Researcher: The binder covers a largely looped surface of flagellar assembly factor FliW, with a short helix and part of a strand alongside.

The target sequence is MKGNEASGGRTIKTLQFGELTFEDKHIFHFENGLLGFEELHDFVLISEEETLPFKWLLSVEKPEIGFPMLSPWHIDLNYDPGENFNLKKLVIMSVITLEDEAGIMTANLKAPVVLDVENQKGEQVILPTDRYSPNHAITHKEKKEN

The starting antibody Fv is VH: QVQLQESGPGLVKPSETLSLTCTVSGFLHIHIQLHWVRQAPGKGLEWLGVIFLDIIIIYNTPFTSRLTISVDTSKNQFSLKLSSVTAADTAVYYCARNEGKGRVHWGQGTLVTVSS VL: EIVLTQSPDFQSVTPKEKVTITCRASQSVGTALHWYQQKPDQSPKLLIKHASELQSGIPSRFSGSGSGTDFTLTINSLEAEDAATYYCQQVTGTPITFGQGTKLEIK

Modelled complex:
Amino acid sequence: MKGNEASGGRTIKTLQFGELTFEDKHIFHFENGLLGFEELHDFVLISEEETLPFKWLLSVEKPEIGFPMLSPWHIDLNYDPGENFNLKKLVIMSVITLEDEAGIMTANLKAPVVLDVENQKGEQVILPTDRYSPNHAITHKEKKEN
Amino acid sequence: QVQLQESGPGLVKPSETLSLTCTVSGFLHIHIQLHWVRQAPGKGLEWLGVIFLDIIIIYNTPFTSRLTISVDTSKNQFSLKLSSVTAADTAVYYCARNEGKGRVHWGQGTLVTVSS
Amino acid sequence: EIVLTQSPDFQSVTPKEKVTITCRASQSVGTALHWYQQKPDQSPKLLIKHASELQSGIPSRFSGSGSGTDFTLTINSLEAEDAATYYCQQVTGTPITFGQGTKLEIK
């Protein structure tokens, strides 16, 4: 008997992505949540070809809440989060915000989201340097070429 | 230790396509940037383009119609193709790996001469 | 495109002297400027990142300063092995650009 039990997945209904099916191994646990959303602890990382290079961090607990993210190196080729981050094991992303008043996008280069894929853990970390802005204005000019 | 080595033909005829491969040792994480840079004999450094390992490619504007950059992570190979070459494309070609923290590793370079 | 203009283009120097090389950007690059050393028949070697941060393994006689549009590389006591061409590079975004180079020779 072939059934949907073979999927082993969880299904949530989201506003932006419709129904999503994912497995427990795709969930990142944020012990302290995200800034402004400290009560949300479980997130799934979503990447779709049509929206590359953006990735989405979607709350499993409240599927209406999601965070578009962009690699900070697409915004600042010189981005340096410091020596405390082993990029062989960690993925670093900047949360993107659409500023309602101006209609512009900003990136939080000061407080990146750090994902440990092997251990399925995430953390939003405030960098100790004054080099980076929490609301760095960006121009949407990155394109896939090839 | 991260090592990069360029390889390809040393001589290319005008109007043909220059093809180079960079073999990259070491782990290729998603935030690595792979660059091509060239240097004409006796001249300065000229950046050609970059590929991010999340599959985003950016070319220097004069090369957008002639240059193709690609990566095959299963083979640790980073490639360049430059079409319709002329003598002005004679240069030492370098591949370079930026580790995402300003740590940059360069290949040894390979001279490509465009001559009939 | 951000143009980087180095000065001087060429300098003949005596060992143990202080050497200063400048790089001027056509628009602000903040501190997103690197300095490279290139010896004949060798690939470029990173000396200074972020305008002033000495790369690991580089002798302390090298230093960098500046922000915005005006940057300086200093070699406090030149050694014979420092004969090379020096390039500044801006990395604020694409296209990445280099200065035209400064060639140092030993008298």

Modeller: The structures and the effects on their interface are computed predictions, not measurements. Numbering is sequential along each chain, and residues without a heavy-chain or light-chain label belong to FliW.

Researcher: What does heavy-chain K101→Q do?

Modeller: The lysine touches L87 and hydrogen-bonds to the F85 backbone. The mutation is predicted to stabilize the complex, making this the working design. Glutamine keeps both contacts, rests against P81 and bonds to the G82 backbone. Its amide probably suits this loop's exposed backbone.

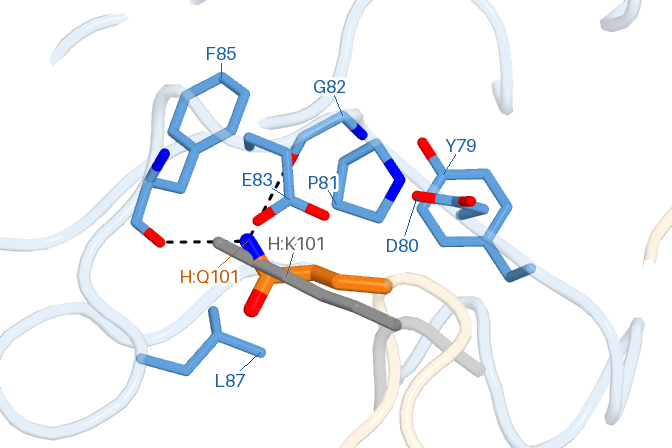
Heavy-chain K101→Q near P81, G82 and F85, with the old side chain gray, the new one orange and target residues blue. The close-ups each come from a single predicted structure, whose polar contacts are dashed; the text counts only contacts that most of the models share.

Researcher: And heavy-chain H29→Q + light-chain H50→Y?

Modeller: The first histidine contacts L87; the second hydrogen-bonds to N78 and D80 and touches R131. Strong destabilization is predicted, so the working design stays. No reliable binding arrangement emerges to explain why.

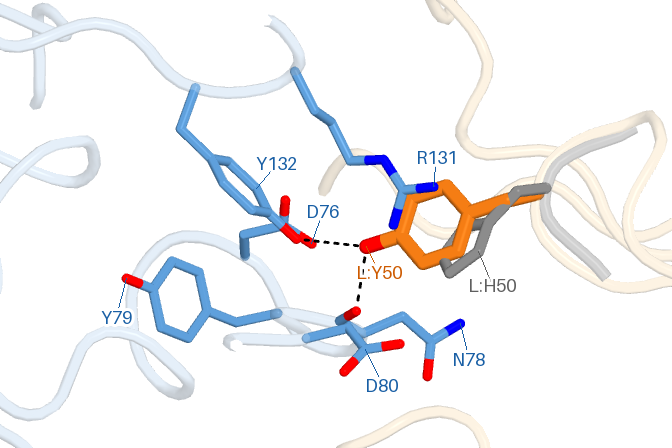
Light-chain H50→Y near N78, D80 and R131.

Researcher: What about heavy-chain F52→L + light-chain H50→I?

Modeller: The phenylalanine lies against W73, H74 and L77, while the histidine meets N78, D80 and R131. This pair is predicted to destabilize the complex greatly and is dropped. Its placement is uncertain, though losing either aromatic packing or hydrogen bonds could matter.

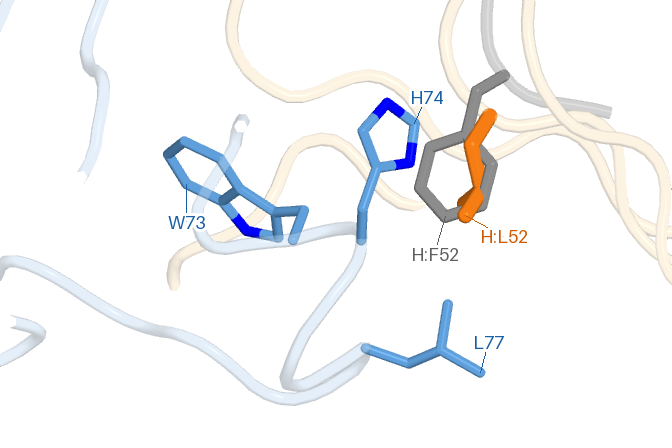
Heavy-chain F52→L, overlaid on the earlier pose, near W73, H74 and L77.

Researcher: And heavy-chain F52→I + Q101→R?

Modeller: The phenylalanine covers that same patch, and the glutamine holds the loop from P81 to L87. The predicted complex is far less stable, so neither mutation is kept. With no dependable structure, I cannot separate their effects.

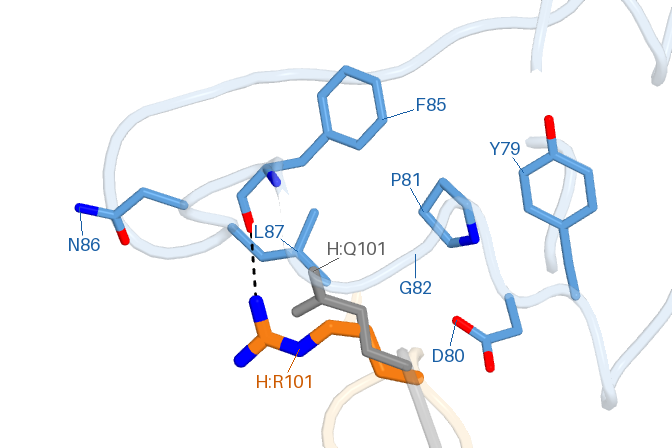
Heavy-chain Q101→R near P81, G82 and L87.

Researcher: How does heavy-chain I58→F + light-chain P95→S fare?

Modeller: Neither original residue consistently touches FliW. The mutant is predicted to stabilize the complex greatly and becomes the working design. Phenylalanine reaches H74, while serine makes no lasting contact. Elsewhere, heavy-chain V50 meets L77, the heavy-chain G100 backbone bonds to W73, and light-chain A32 touches N78. Better packing around the helix may help, but either mutation could contribute.

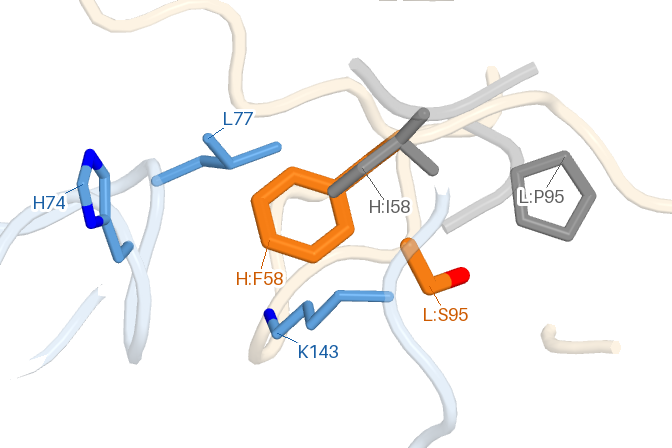
Heavy-chain I58→F + light-chain P95→S, with H74 and L77.

Researcher: What happens with heavy-chain G100→S?

Modeller: The glycine backbone hydrogen-bonds to W73. This mutation alone is predicted to destabilize the complex severely and is discarded. The binder cannot be placed reliably; perhaps this position needs glycine's flexibility or lacks room for a side chain.

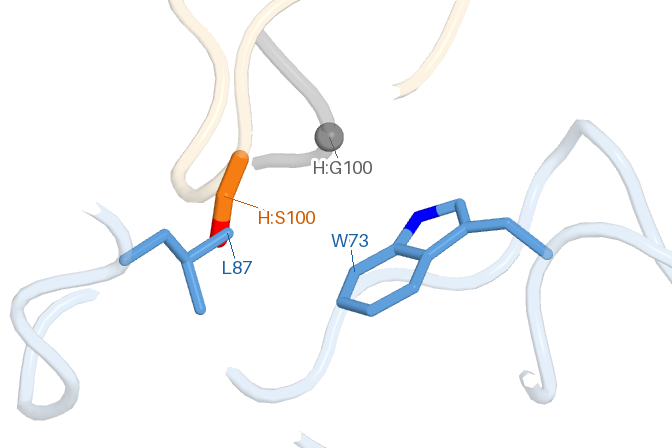
Heavy-chain G100→S, overlaid on the earlier pose, near W73 and L87.

Researcher: And heavy-chain I30→M + E99→D?

Modeller: The isoleucine rests on V91, and the glutamate grazes L87. A large predicted loss of stability leaves the working design unchanged. The mutant's binding geometry is unresolved, and so is the cause.

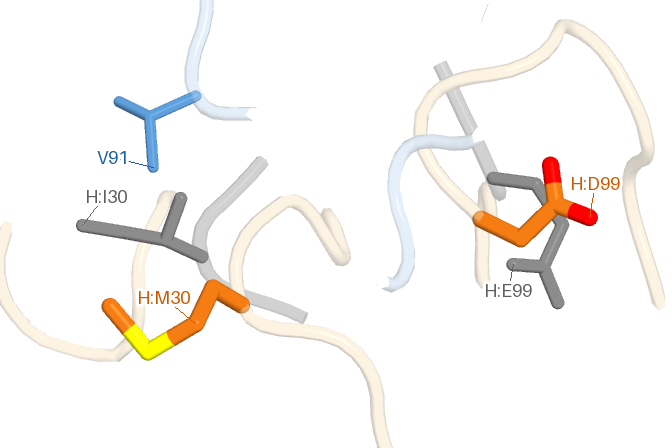
Heavy-chain I30→M + E99→D, overlaid on the earlier pose, with V91.

Researcher: What about light-chain T31→S + G93→V?

Modeller: The threonine brushes R131, and the glycine shares a backbone-to-backbone hydrogen bond with L77. Together the mutations are predicted to destabilize the complex sharply and are set aside. Serine has no persistent contact, and valine only skims H74 and I75. The binder shifts, also losing the heavy-chain G100 bond to W73 and light-chain I96 packing against L77. Valine's bulk may prevent a close backbone approach.

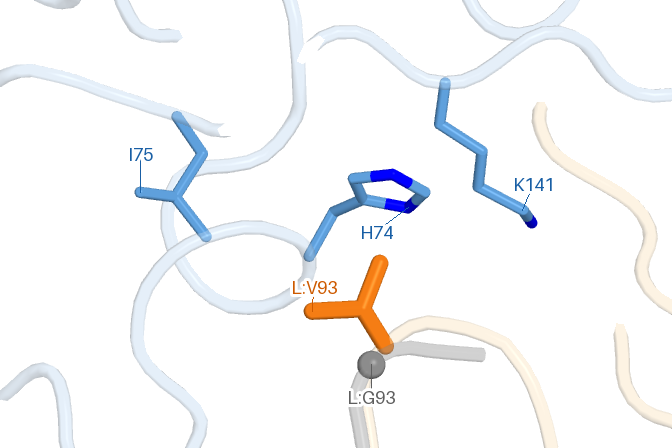
Light-chain G93→V near H74 and I75, with the old binder overlaid on the new pose.

Researcher: And heavy-chain Q101→N + light-chain I96→R?

Modeller: The glutamine bonds to the G82 and F85 backbones, and the isoleucine contacts L77. Predicted stability falls steeply, so both stay as they were. Asparagine merely brushes D80 and L87, while arginine touches L77 and bonds to its backbone. Heavy-chain H29 and H31 gain contacts, but light-chain packing around L77 and N78 thins. Asparagine may be too short to bridge the loop, though arginine's charge could also be costly.

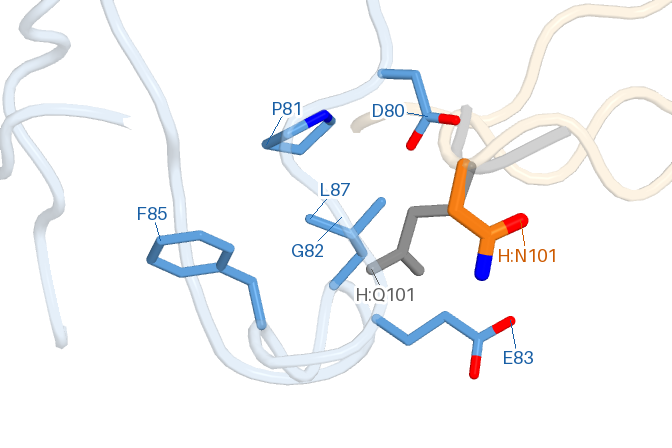
Heavy-chain Q101→N near D80, G82, F85 and L87.

Researcher: What does heavy-chain I55→G + light-chain V91→I do?

Modeller: The isoleucine has no regular target contact; the valine sits against L77 and N78. This mutant is predicted to stabilize the complex and becomes the working design. Glycine gains no contact, and the new isoleucine keeps valine's partners. It may fill the space better, but the contacts alone do not explain the gain.

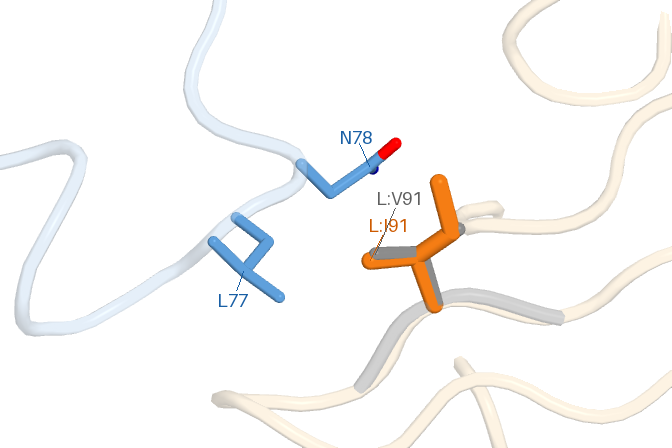
Light-chain V91→I beside L77 and N78.

Researcher: And heavy-chain I30→F?

Modeller: The isoleucine now only grazes V91. Predicted stability is about the same, so the mutation is not adopted. Phenylalanine contacts K55 and V91, but light-chain A32 loses N78, possibly offsetting that gain.

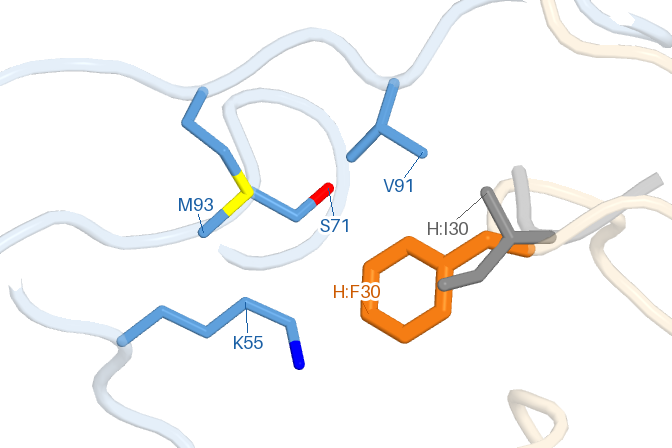
Heavy-chain I30→F near K55 and V91.

Researcher: How about heavy-chain F27→W?

Modeller: The phenylalanine leans on K88. The prediction is essentially unchanged, and phenylalanine stays. Tryptophan meets the same residue, suggesting that a larger ring adds little.

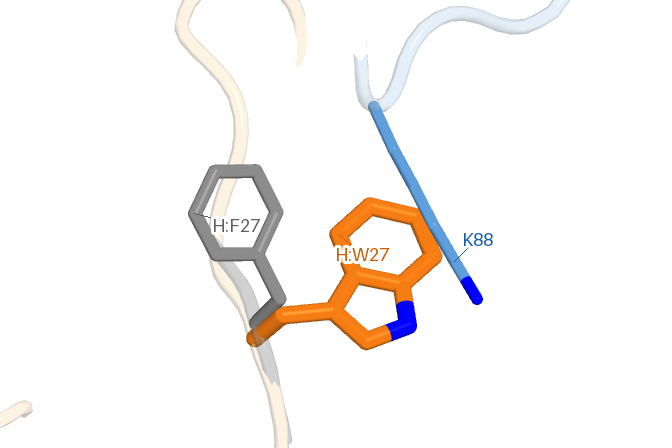
Heavy-chain F27→W beside K88.

Researcher: And heavy-chain I56→Y + light-chain I91→Y?

Modeller: The first isoleucine touches P53 and H74, the second L77 and N78. The pair is predicted to destabilize the complex and is not kept. Both tyrosines retain those partners, so the contacts offer no clear explanation, although one ring or both may be too bulky.

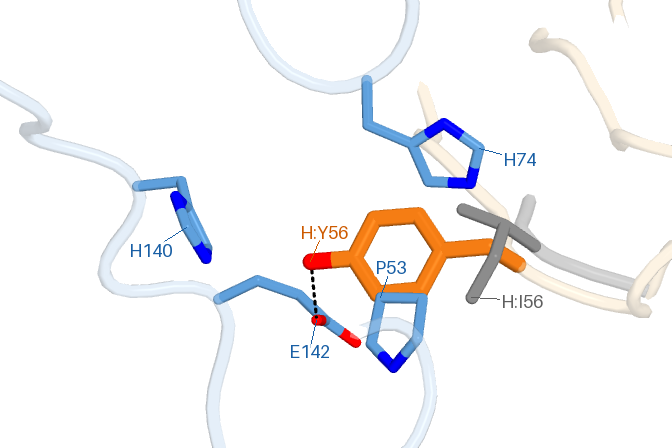
Heavy-chain I56→Y near P53 and H74.

Researcher: What happens with heavy-chain H31→L + Q33→L?

Modeller: The histidine nestles against W73, V91 and I92 and bonds to the I92 backbone; the glutamine bonds to the L77 backbone. Substantial destabilization is predicted, and the mutant is dropped. Both leucines touch W73, and the first reaches L87, but both hydrogen bonds vanish, as does that of heavy-chain G100. Hydrophobic contact probably cannot replace these polar anchors.

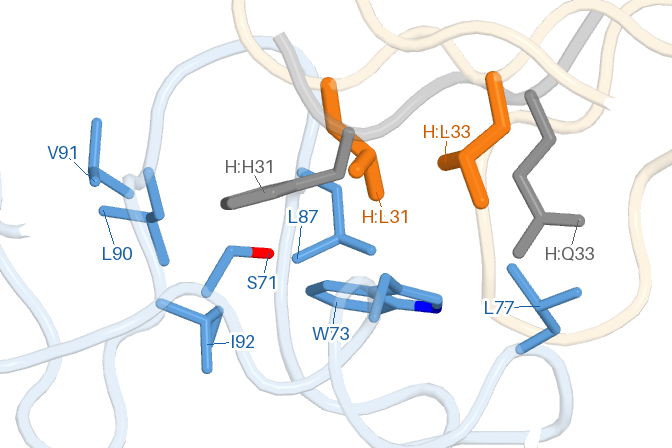
Heavy-chain H31→L + Q33→L near W73, L77, L87 and I92.

Researcher: And heavy-chain D54→H + Q101→Y?

Modeller: The aspartate lightly touches H74, while the glutamine bonds to G82 and F85. These mutations are predicted to destabilize the complex, so neither carries forward. Histidine finds no steady partner, tyrosine lies against E83 and L87 without the backbone bonds, and light-chain K49 loses its salt bridge to E83. Those polar losses may explain the decline.

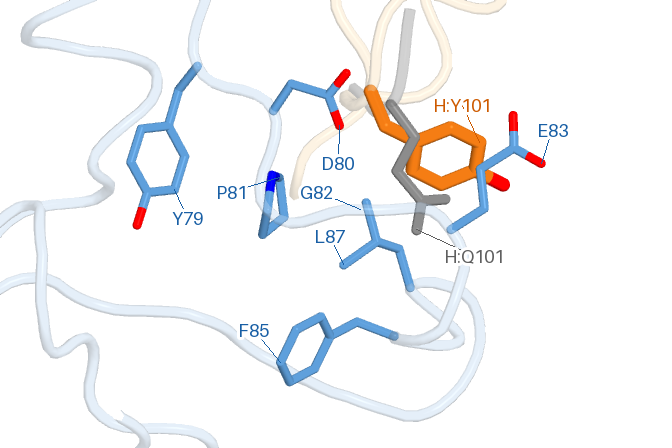
Heavy-chain Q101→Y near G82, E83, F85 and L87.

Researcher: Which design comes out best overall?

Modeller: It carries heavy-chain I55→G + I58→F + K101→Q and light-chain V91→I + P95→S. Its interface is confidently modelled, and its complex is predicted to be far more stable than the starting one.

Its sequence is VH: QVQLQESGPGLVKPSETLSLTCTVSGFLHIHIQLHWVRQAPGKGLEWLGVIFLDGIIFYNTPFTSRLTISVDTSKNQFSLKLSSVTAADTAVYYCARNEGQGRVHWGQGTLVTVSS VL: EIVLTQSPDFQSVTPKEKVTITCRASQSVGTALHWYQQKPDQSPKLLIKHASELQSGIPSRFSGSGSGTDFTLTINSLEAEDAATYYCQQITGTSITFGQGTKLEIK

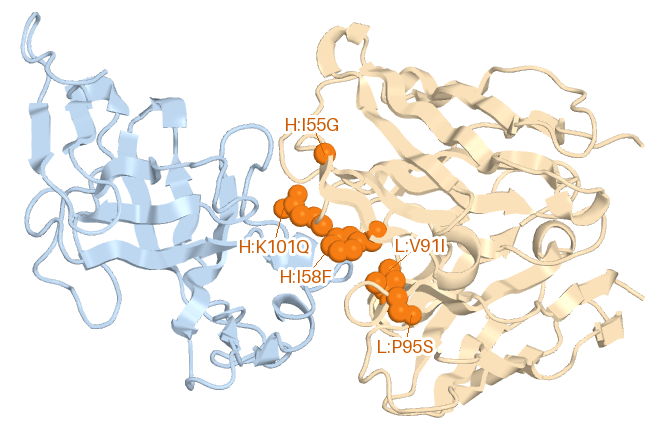
The whole final complex, with FliW pale blue, the binder pale orange and side chains that differ from the start as orange spheres.

Researcher: What does this target want from a binder?

Modeller: The predictions favor hydrophobic packing around the short helix and L77: aromatic heavy-chain F52 and F58, with aliphatic heavy-chain I56 and light-chain I91 and I96. They also favor polar side chains that reach FliW's backbone, namely heavy-chain H31, Q33 and, most directly supported, Q101. Light-chain H34 and H50 hydrogen-bond to N78 and D80. Heavy-chain R103 and light-chain K49 complement the acidic loop, and light-chain E53 pairs with R131.

They favor keeping glycine at heavy-chain 100 and probably light-chain 93, where the backbone makes the contact. Extra bulk at heavy-chain 27 or 30 brings no clear benefit. Trading polar anchors for hydrophobic residues, or the packing isoleucines for tyrosine, looks best avoided, although that evidence comes from paired mutations.